# Nanobody mutations at a helical face of a LysR-type domain

A glutamate on one of the target's helices stood out at this site, with aromatic, polar and basic side chains of the starting nanobody gathered around it. The target was an HTH lysR-type domain-containing protein from Actinomycetes, possibly represented by a single domain. All structures and effects on binding were computed by a predictive model, and none was measured.

Target sequence: MSLTALRVFRAVAEQGTFTTAAASLGYTQSAVSRQIAAIERVAGAELLERRRDGVRLTAAGRVVMRCAAVVLDEIDATARELSGLPGEAGTVRLG

Starting nanobody: EVQLVESGGGLVQAGGSLRLSCVASGITDDIGYIAWYRQPPGNERDWVATISRRRTSYADSVKGRFTVSRDNAKNTLYLQMNSLEPEDTATYYCWDIENDIWGQGTLVTVSS

Modelled complex:
Amino acid sequence: MSLTALRVFRAVAEQGTFTTAAASLGYTQSAVSRQIAAIERVAGAELLERRRDGVRLTAAGRVVMRCAAVVLDEIDATARELSGLPGEAGTVRLG
Amino acid sequence: EVQLVESGGGLVQAGGSLRLSCVASGITDDIGYIAWYRQPPGNERDWVATISRRRTSYADSVKGRFTVSRDNAKNTLYLQMNSLEPEDTATYYCWDIENDIWGQGTLVTVSS
């Protein structure tokens, strides 16, 4: 399960359509669909349910969404902390 | 029994500003993960913005004009809407993403 797949899943769930999520992330709709399929394969269940008015989270989707929200928020917070370190801001990428 | 109640809607002239509130009740933690949606008359609901504990994001159509914020002491989220346009006319809803709970909505009308 990749961070890319989690970010795509979060965007689709939040924004309600594959089209809006693809545009906001700078991906094609086919790339979004591939990432959703990948995370659903790992989960062993459908996480999104397609409807006429967009997509909705399934019960499994809500479980994964709680995890995705926490994981992605912590990764982003860590990146911000690293950027704020005194005397190390220009050396964050020593690697 | 999480409940969300939106307020602050009303009539405003184009170019004006309005602040919407979304008050959460029935939660024991900080208000966490909410999206704002809007439903223009005769249309489907459209995503407007999202706020989590550490992140905000916005639809392109509102970027730079709308700002989400939170007041955890009041379990309240805000949507500050500036430079309003007639196209912003809609019923605005908040949505608790993790619990799939919607508020009842508050109507915003922007006149030219």

Numbering ran sequentially along each chain, without an antibody scheme. The glutamate, target Glu14, touched binder Tyr33 in CDR1, Thr50 and Arg55 in CDR2, and Ile97 in CDR3. Framework Tyr37 hydrogen-bonded to the target backbone from Glu14 to Gly16, while binder Arg54 reached a second helix bearing Asp73 and Glu74. Each trial was built on the best design so far and compared with it.

## The loops surrounding Glu14

Trial 1 introduced S52R/E98N. Binder Ser52 in CDR2 had grazed target Asp73, and Glu98 in CDR3 had rested against target Arg66. The model suggested that the pair severely hindered recognition, and it gave no reliable placement for the binder. Arginine may have been too large for position 52, but the two mutations were not separated.

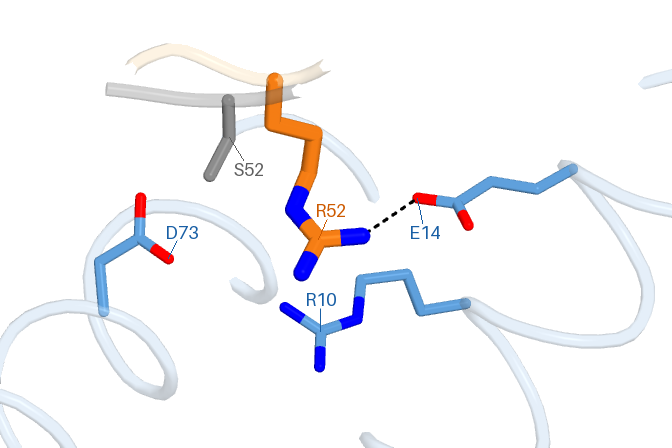
S52R near target Arg10, Glu14 and Asp73, with the old side chain gray, the new one orange and target residues blue. Dashes in these pictures mark polar contacts in a single prediction; the discussion ignores those that don't recur across predictions.

Trial 2 made the mutation I97F, where the binder's isoleucine had lain against target Glu14. In this variant, the predicted hold on the target was much weaker. No dependable complex emerged, possibly because a rigid ring could not fit among the side chains around the glutamate.

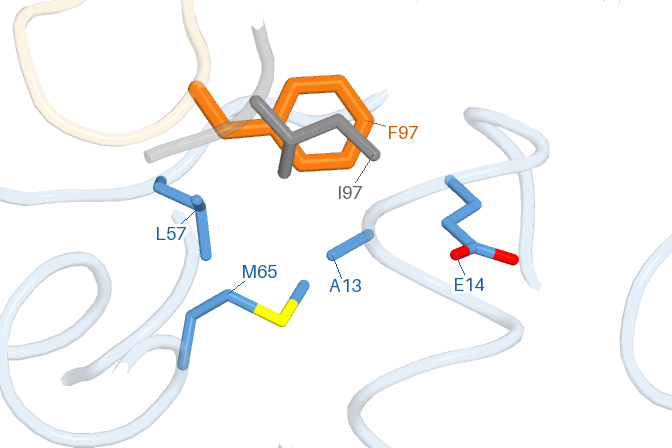
I97F with target Ala13, Glu14, Leu57 and Met65.

Trial 3, I97V/D100F, shortened the same isoleucine and replaced CDR3 Asp100, which had only brushed target Arg62. The predicted effect on binding was strongly unfavorable. With the binder's position uncertain, the cost of a lost methyl group could not be distinguished from that of exchanging a charge for a ring.

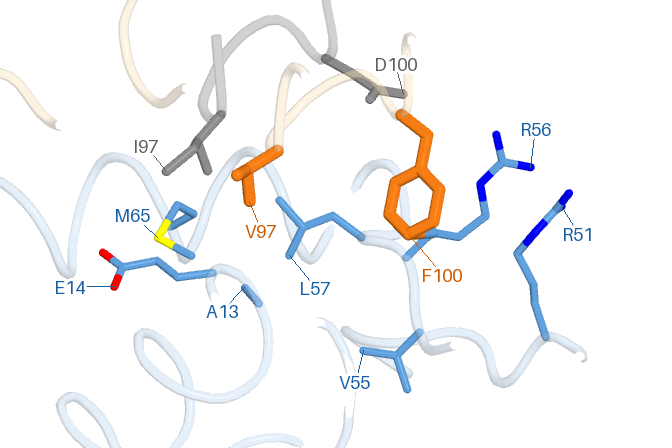
I97V/D100F with target residues including Glu14, Arg51, Arg56 and Met65.

Trial 4 applied Y33F/R55L. Binder Tyr33 had hydrogen-bonded to target Glu14 and touched Arg10, Met65 and Ala69; binder Arg55 had formed a salt bridge with Glu14 while lying against the like-charged Arg10. The result was predicted to grip far less firmly than the best design so far. It could not be placed reliably, perhaps because the carboxylate lost two polar partners at once.

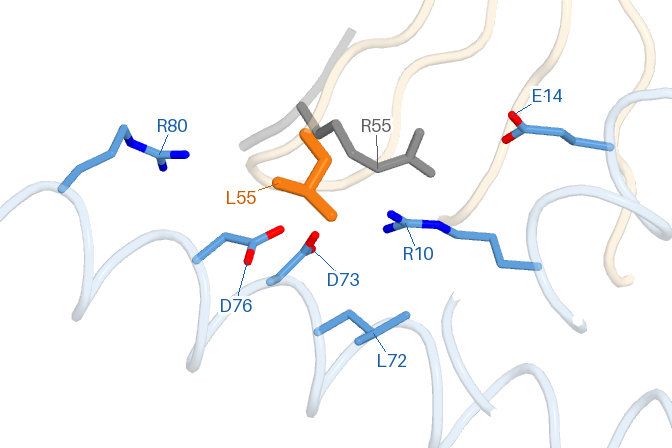
R55L with target residues including Arg10, Glu14, Asp73 and Asp76.

Trial 5 combined S57R/E98L. Binder Ser57 in CDR2 had made marginal contact with target Glu14, and Glu98 had touched target Arg66. The model suggested that the pair enhanced recognition, and it became the best design so far. Arg57 took over from Arg55 the salt bridge to Glu14 and the position beside Arg10. Leu98 met both Met65 and Arg66, and the backbone of binder Arg53 and Arg54 gained hydrogen bonds to target Asp73. Charge pairing and added nonpolar contact were both plausible contributors, though neither mutation was tested alone.

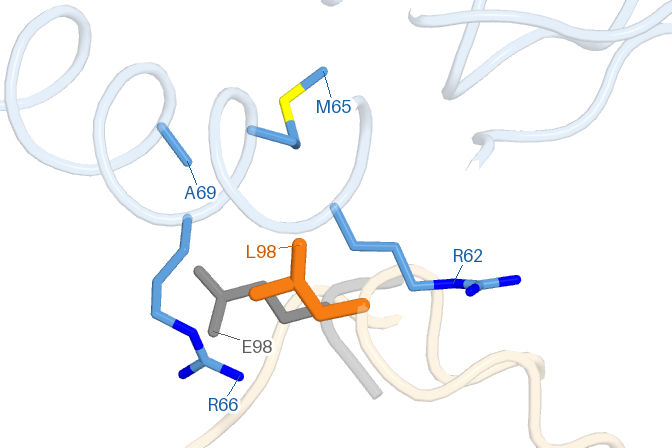
E98L with target Arg62, Met65, Arg66 and Ala69.

## The acidic helix and the edge near Arg56

Trial 6, S52G, removed a binder hydroxyl that by now hydrogen-bonded to target Asp73. In this variant, the modelled hold was much weaker. Glycine scarcely reached Asp73, and the backbone bond from binder Arg54 to that residue also disappeared. The serine probably both bound the carboxylate and steadied the loop around it.

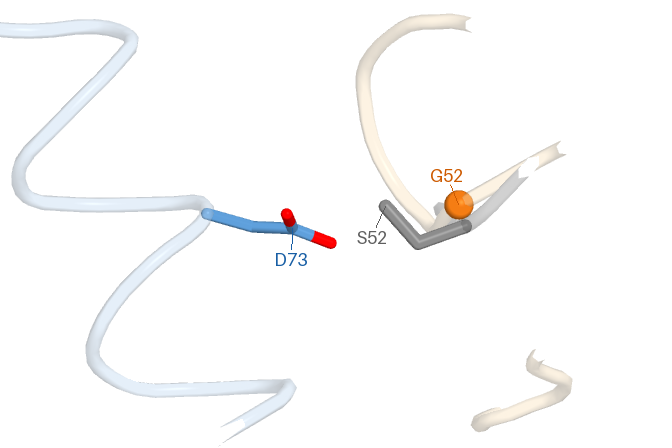
S52G with target Asp73.

Trial 7 introduced R55D/R57H. Binder Arg55 had paired with target Asp76, close to the like charges of Arg10 and Arg80, while Arg57 had bridged to Glu14. The computed effect on binding was unfavorable. Asp55 gained a salt bridge to Arg80 but sat near the negative Asp76, His57 kept only the contact with Arg10, and binder Trp95 left target Arg56. One new ion pair apparently did not repay the two lost, although each mutation's share was unknown.

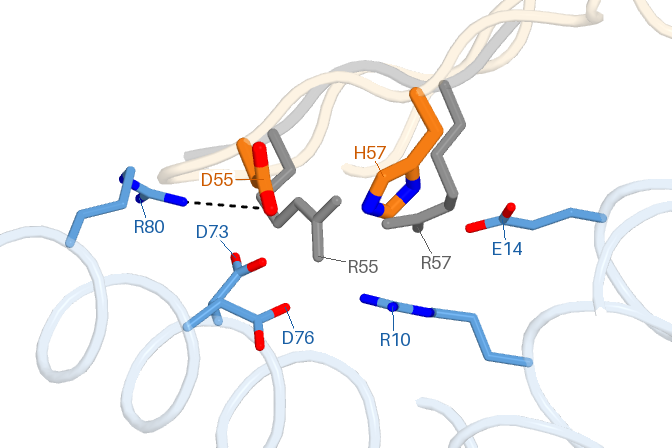
R55D/R57H with target Arg10, Glu14, Asp73, Asp76 and Arg80.

Trial 8 made W95D in CDR3, where the binder's tryptophan had leaned against target Arg56. It yielded a binder expected to grip far less firmly. Aspartate hardly reached the arginine despite its complementary charge. Binder Tyr33 also lost packing against Glu14, and hydrogen bonds from Tyr37 to the Gln15 backbone and from the Arg53 backbone to Asp73 vanished. These scattered losses suggested that the large ring helped seat the whole binder.

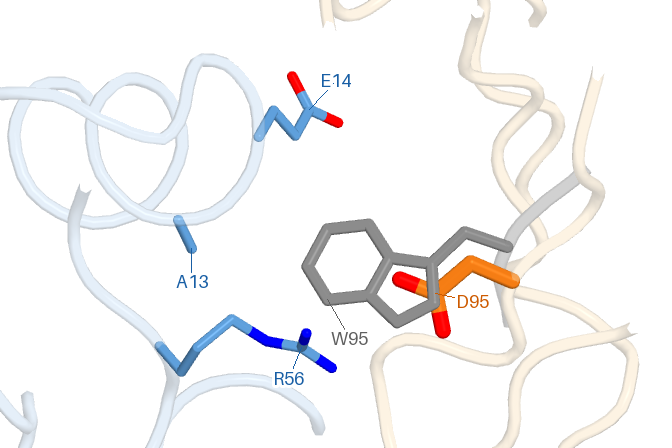
W95D with target Ala13, Glu14 and Arg56.

Trial 9, I97R, put a positive charge in place of the binder isoleucine adjoining target Glu14. The model suggested that this greatly hindered recognition, and no credible binding arrangement was found. Together with the phenylalanine result, this implied that position 97 had little room for a larger side chain, even one of opposite charge to the glutamate.

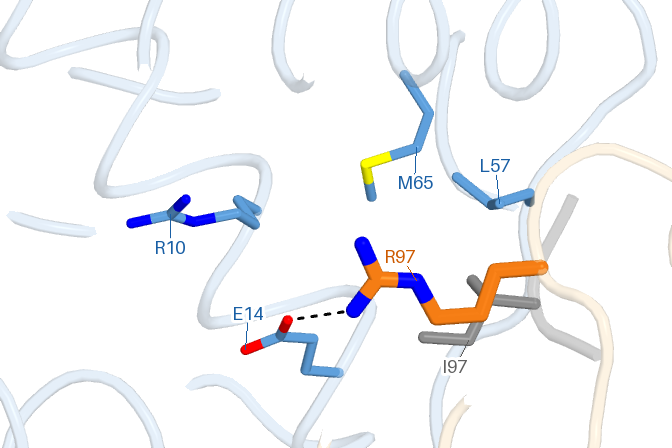
I97R with target Arg10, Glu14, Leu57 and Met65.

## CDR2 and its neighbors across both helices

Trial 10 tested R54F. Binder Arg54 had formed a salt bridge with target Glu74, lain along Asp73 and Ala77, and bonded to Asp73 through its backbone. The variant's predicted hold was weaker. Phenylalanine still touched Asp73 and Ala77, but the salt bridge and the backbone bonds from positions 53 and 54 were gone. Nonpolar contact seemed a poor substitute on this acidic surface.

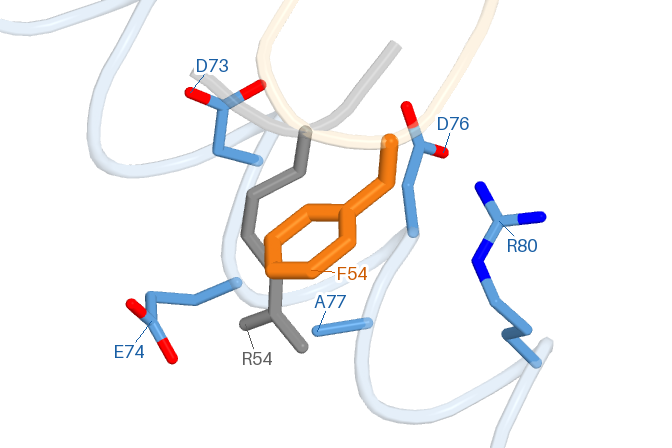
R54F with target Asp73, Glu74, Asp76, Ala77 and Arg80.

Trial 11, T50Y, enlarged a CDR2 threonine that had sat against target Glu14. Its computed effect on binding was strongly unfavorable. The model could not settle on a complex, probably because tyrosine overfilled the space beside the glutamate.

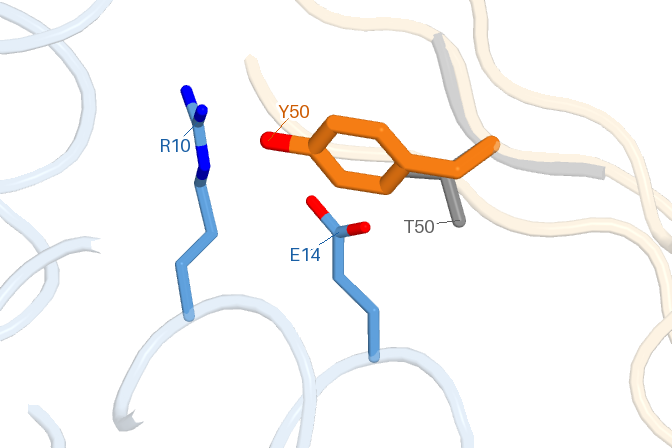
T50Y laid onto the earlier design's pose, with target Arg10 and Glu14.

Trial 12 made R53Y in CDR2, where the binder's arginine had engaged target Asp73 only through its backbone. This yielded a binder predicted to grip more firmly, and it became the best design so far. Tyr53 kept the backbone bond and added contact with target Val70; binder Arg55 gained contact with Asp73, while Arg54 left Ala77. The ring probably covered nonpolar surface that the arginine had left unused.

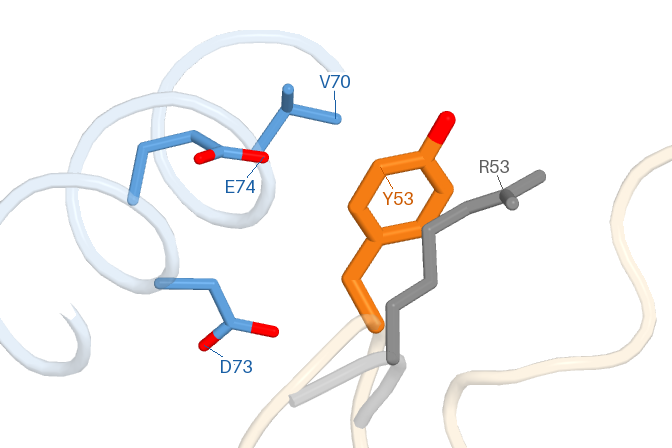
R53Y with target Val70, Asp73 and Glu74.

Trial 13, R54I, replaced the binder arginine that paired with target Glu74 and bonded through its backbone to Asp73. The model suggested that recognition was severely hindered, and the binder's placement became unreliable. As with phenylalanine, the charge was lost. Isoleucine's branching near the backbone may also have strained the loop, though no contacts were available to confirm this.

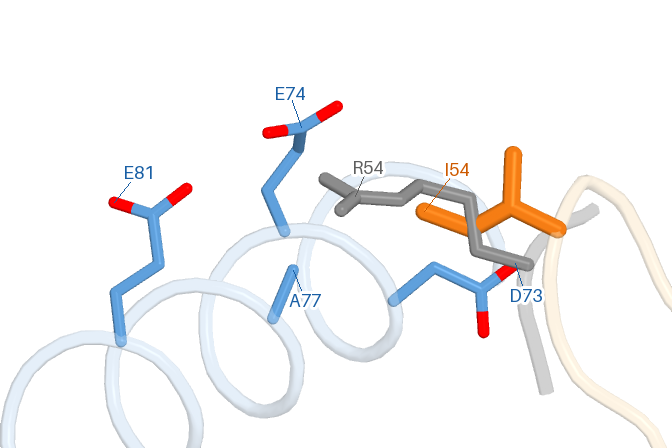
R54I with target Asp73, Glu74, Ala77 and Glu81.

Trial 14 combined Y53E/I97F. Binder Tyr53 had covered target Val70 and made a backbone bond to Asp73, and Ile97 had touched Glu14. In this variant, the expected hold was much weaker, with no trustworthy complex. A glutamate might have been repelled by the acidic helix, but I97F alone had given the same outcome earlier, so the effect of Y53E remained unresolved.

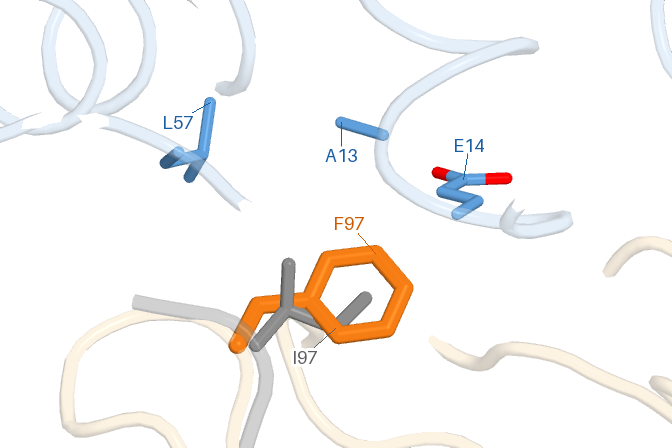
I97F laid onto the earlier design's pose, with target Ala13, Glu14 and Leu57.

Trial 15, Y53W, enlarged the binder ring lying over target Val70. The predicted effect on binding was favorable, and the variant became the best design so far. Trp53 reached Ala69 as well as Val70 and retained the backbone bond to Asp73. Binder Arg54 regained Ala77, although Ile97 lost contact with Glu14 and binder Asp100 lost a salt bridge to target Arg51. Broader coverage of the nonpolar patch appeared to outweigh those losses.

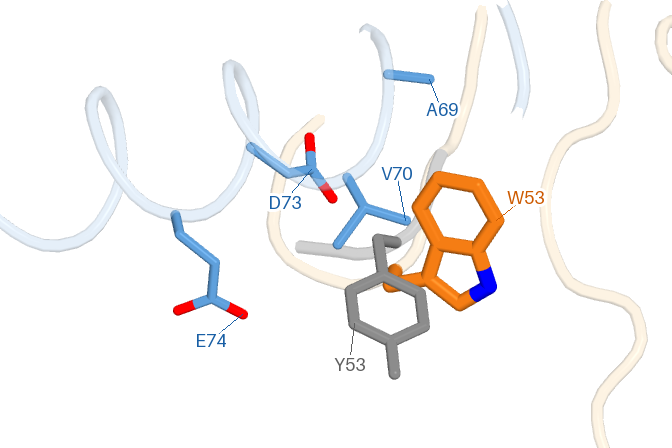
Y53W with target Ala69, Val70, Asp73 and Glu74.

Trial 16 introduced R57Y. Binder Arg57, lying against target Arg10, had by then formed salt bridges to both Glu14 and Asp73. The mutation yielded a binder modelled to grip far less firmly. Tyrosine hydrogen-bonded to Arg10 and Asp76 but replaced neither bridge. Binder Trp47 lost its contact with Glu14, Thr50 its hydrogen bond to Glu14, and Arg54 a salt bridge to Glu81. A positive charge spanning the two carboxylates seemed to matter more than relief from repulsion by Arg10.

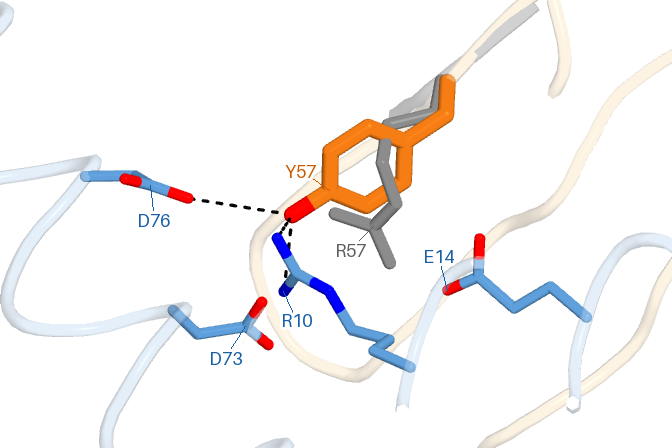
R57Y with target Arg10, Glu14, Asp73 and Asp76.

Trial 17 made R55K, where the binder's arginine had stretched across target Asp73, Asp76 and Ala77, near Arg80. The model suggested that this hindered recognition. Of those three contacts, lysine kept only Asp76, and it remained close to the like-charged Arg80, while binder Arg54 gained contact with Asp73. Because the charge was conserved, the broader guanidinium group was the likely source of arginine's advantage.

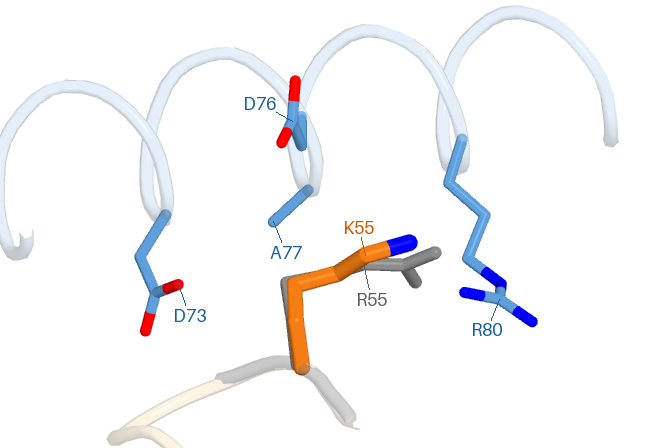
R55K with target Asp73, Asp76, Ala77 and Arg80.

## Requirements of the interface

The best design overall came from trial 15 and carried R53W/S57R/E98L relative to the start. It was predicted to bind far better than the starting nanobody, and its interface was modelled with confidence.

Final nanobody: EVQLVESGGGLVQAGGSLRLSCVASGITDDIGYIAWYRQPPGNERDWVATISWRRTRYADSVKGRFTVSRDNAKNTLYLQMNSLEPEDTATYYCWDILNDIWGQGTLVTVSS

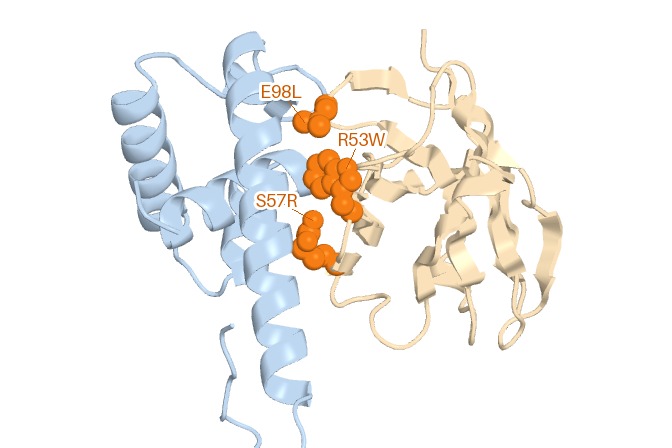
The whole final complex, with the target pale blue, the binder pale orange and side chains that differ from the start as orange spheres.

The predictions favored a binder that supplied polar partners to two target carboxylates. Glu14 received hydrogen bonds from binder Tyr33 and Thr50, with Trp47 alongside and Tyr37 holding the adjacent backbone. Asp73 was held by the Ser52 hydroxyl and the backbone of positions 53 and 54. Arg57 linked the two acids. Arginine was also preferred at binder position 54, facing Glu74 and Glu81, and at 55, where its shape appeared to count as well as its charge.

On the nonpolar parts of the target, the predictions favored a large aromatic at binder position 53, tryptophan above tyrosine, over Ala69 and Val70. Leucine at 98 lay against Met65 and Arg66, although its benefit was seen only together with S57R. Tryptophan at 95, near target Arg56, was much preferred to aspartate.

The changes to avoid, by these predictions, were bulkier side chains at binder positions 50 and 97, loss of the serine at 52 or the ring at 95, and uncharged replacements for the arginines at 54 and 57.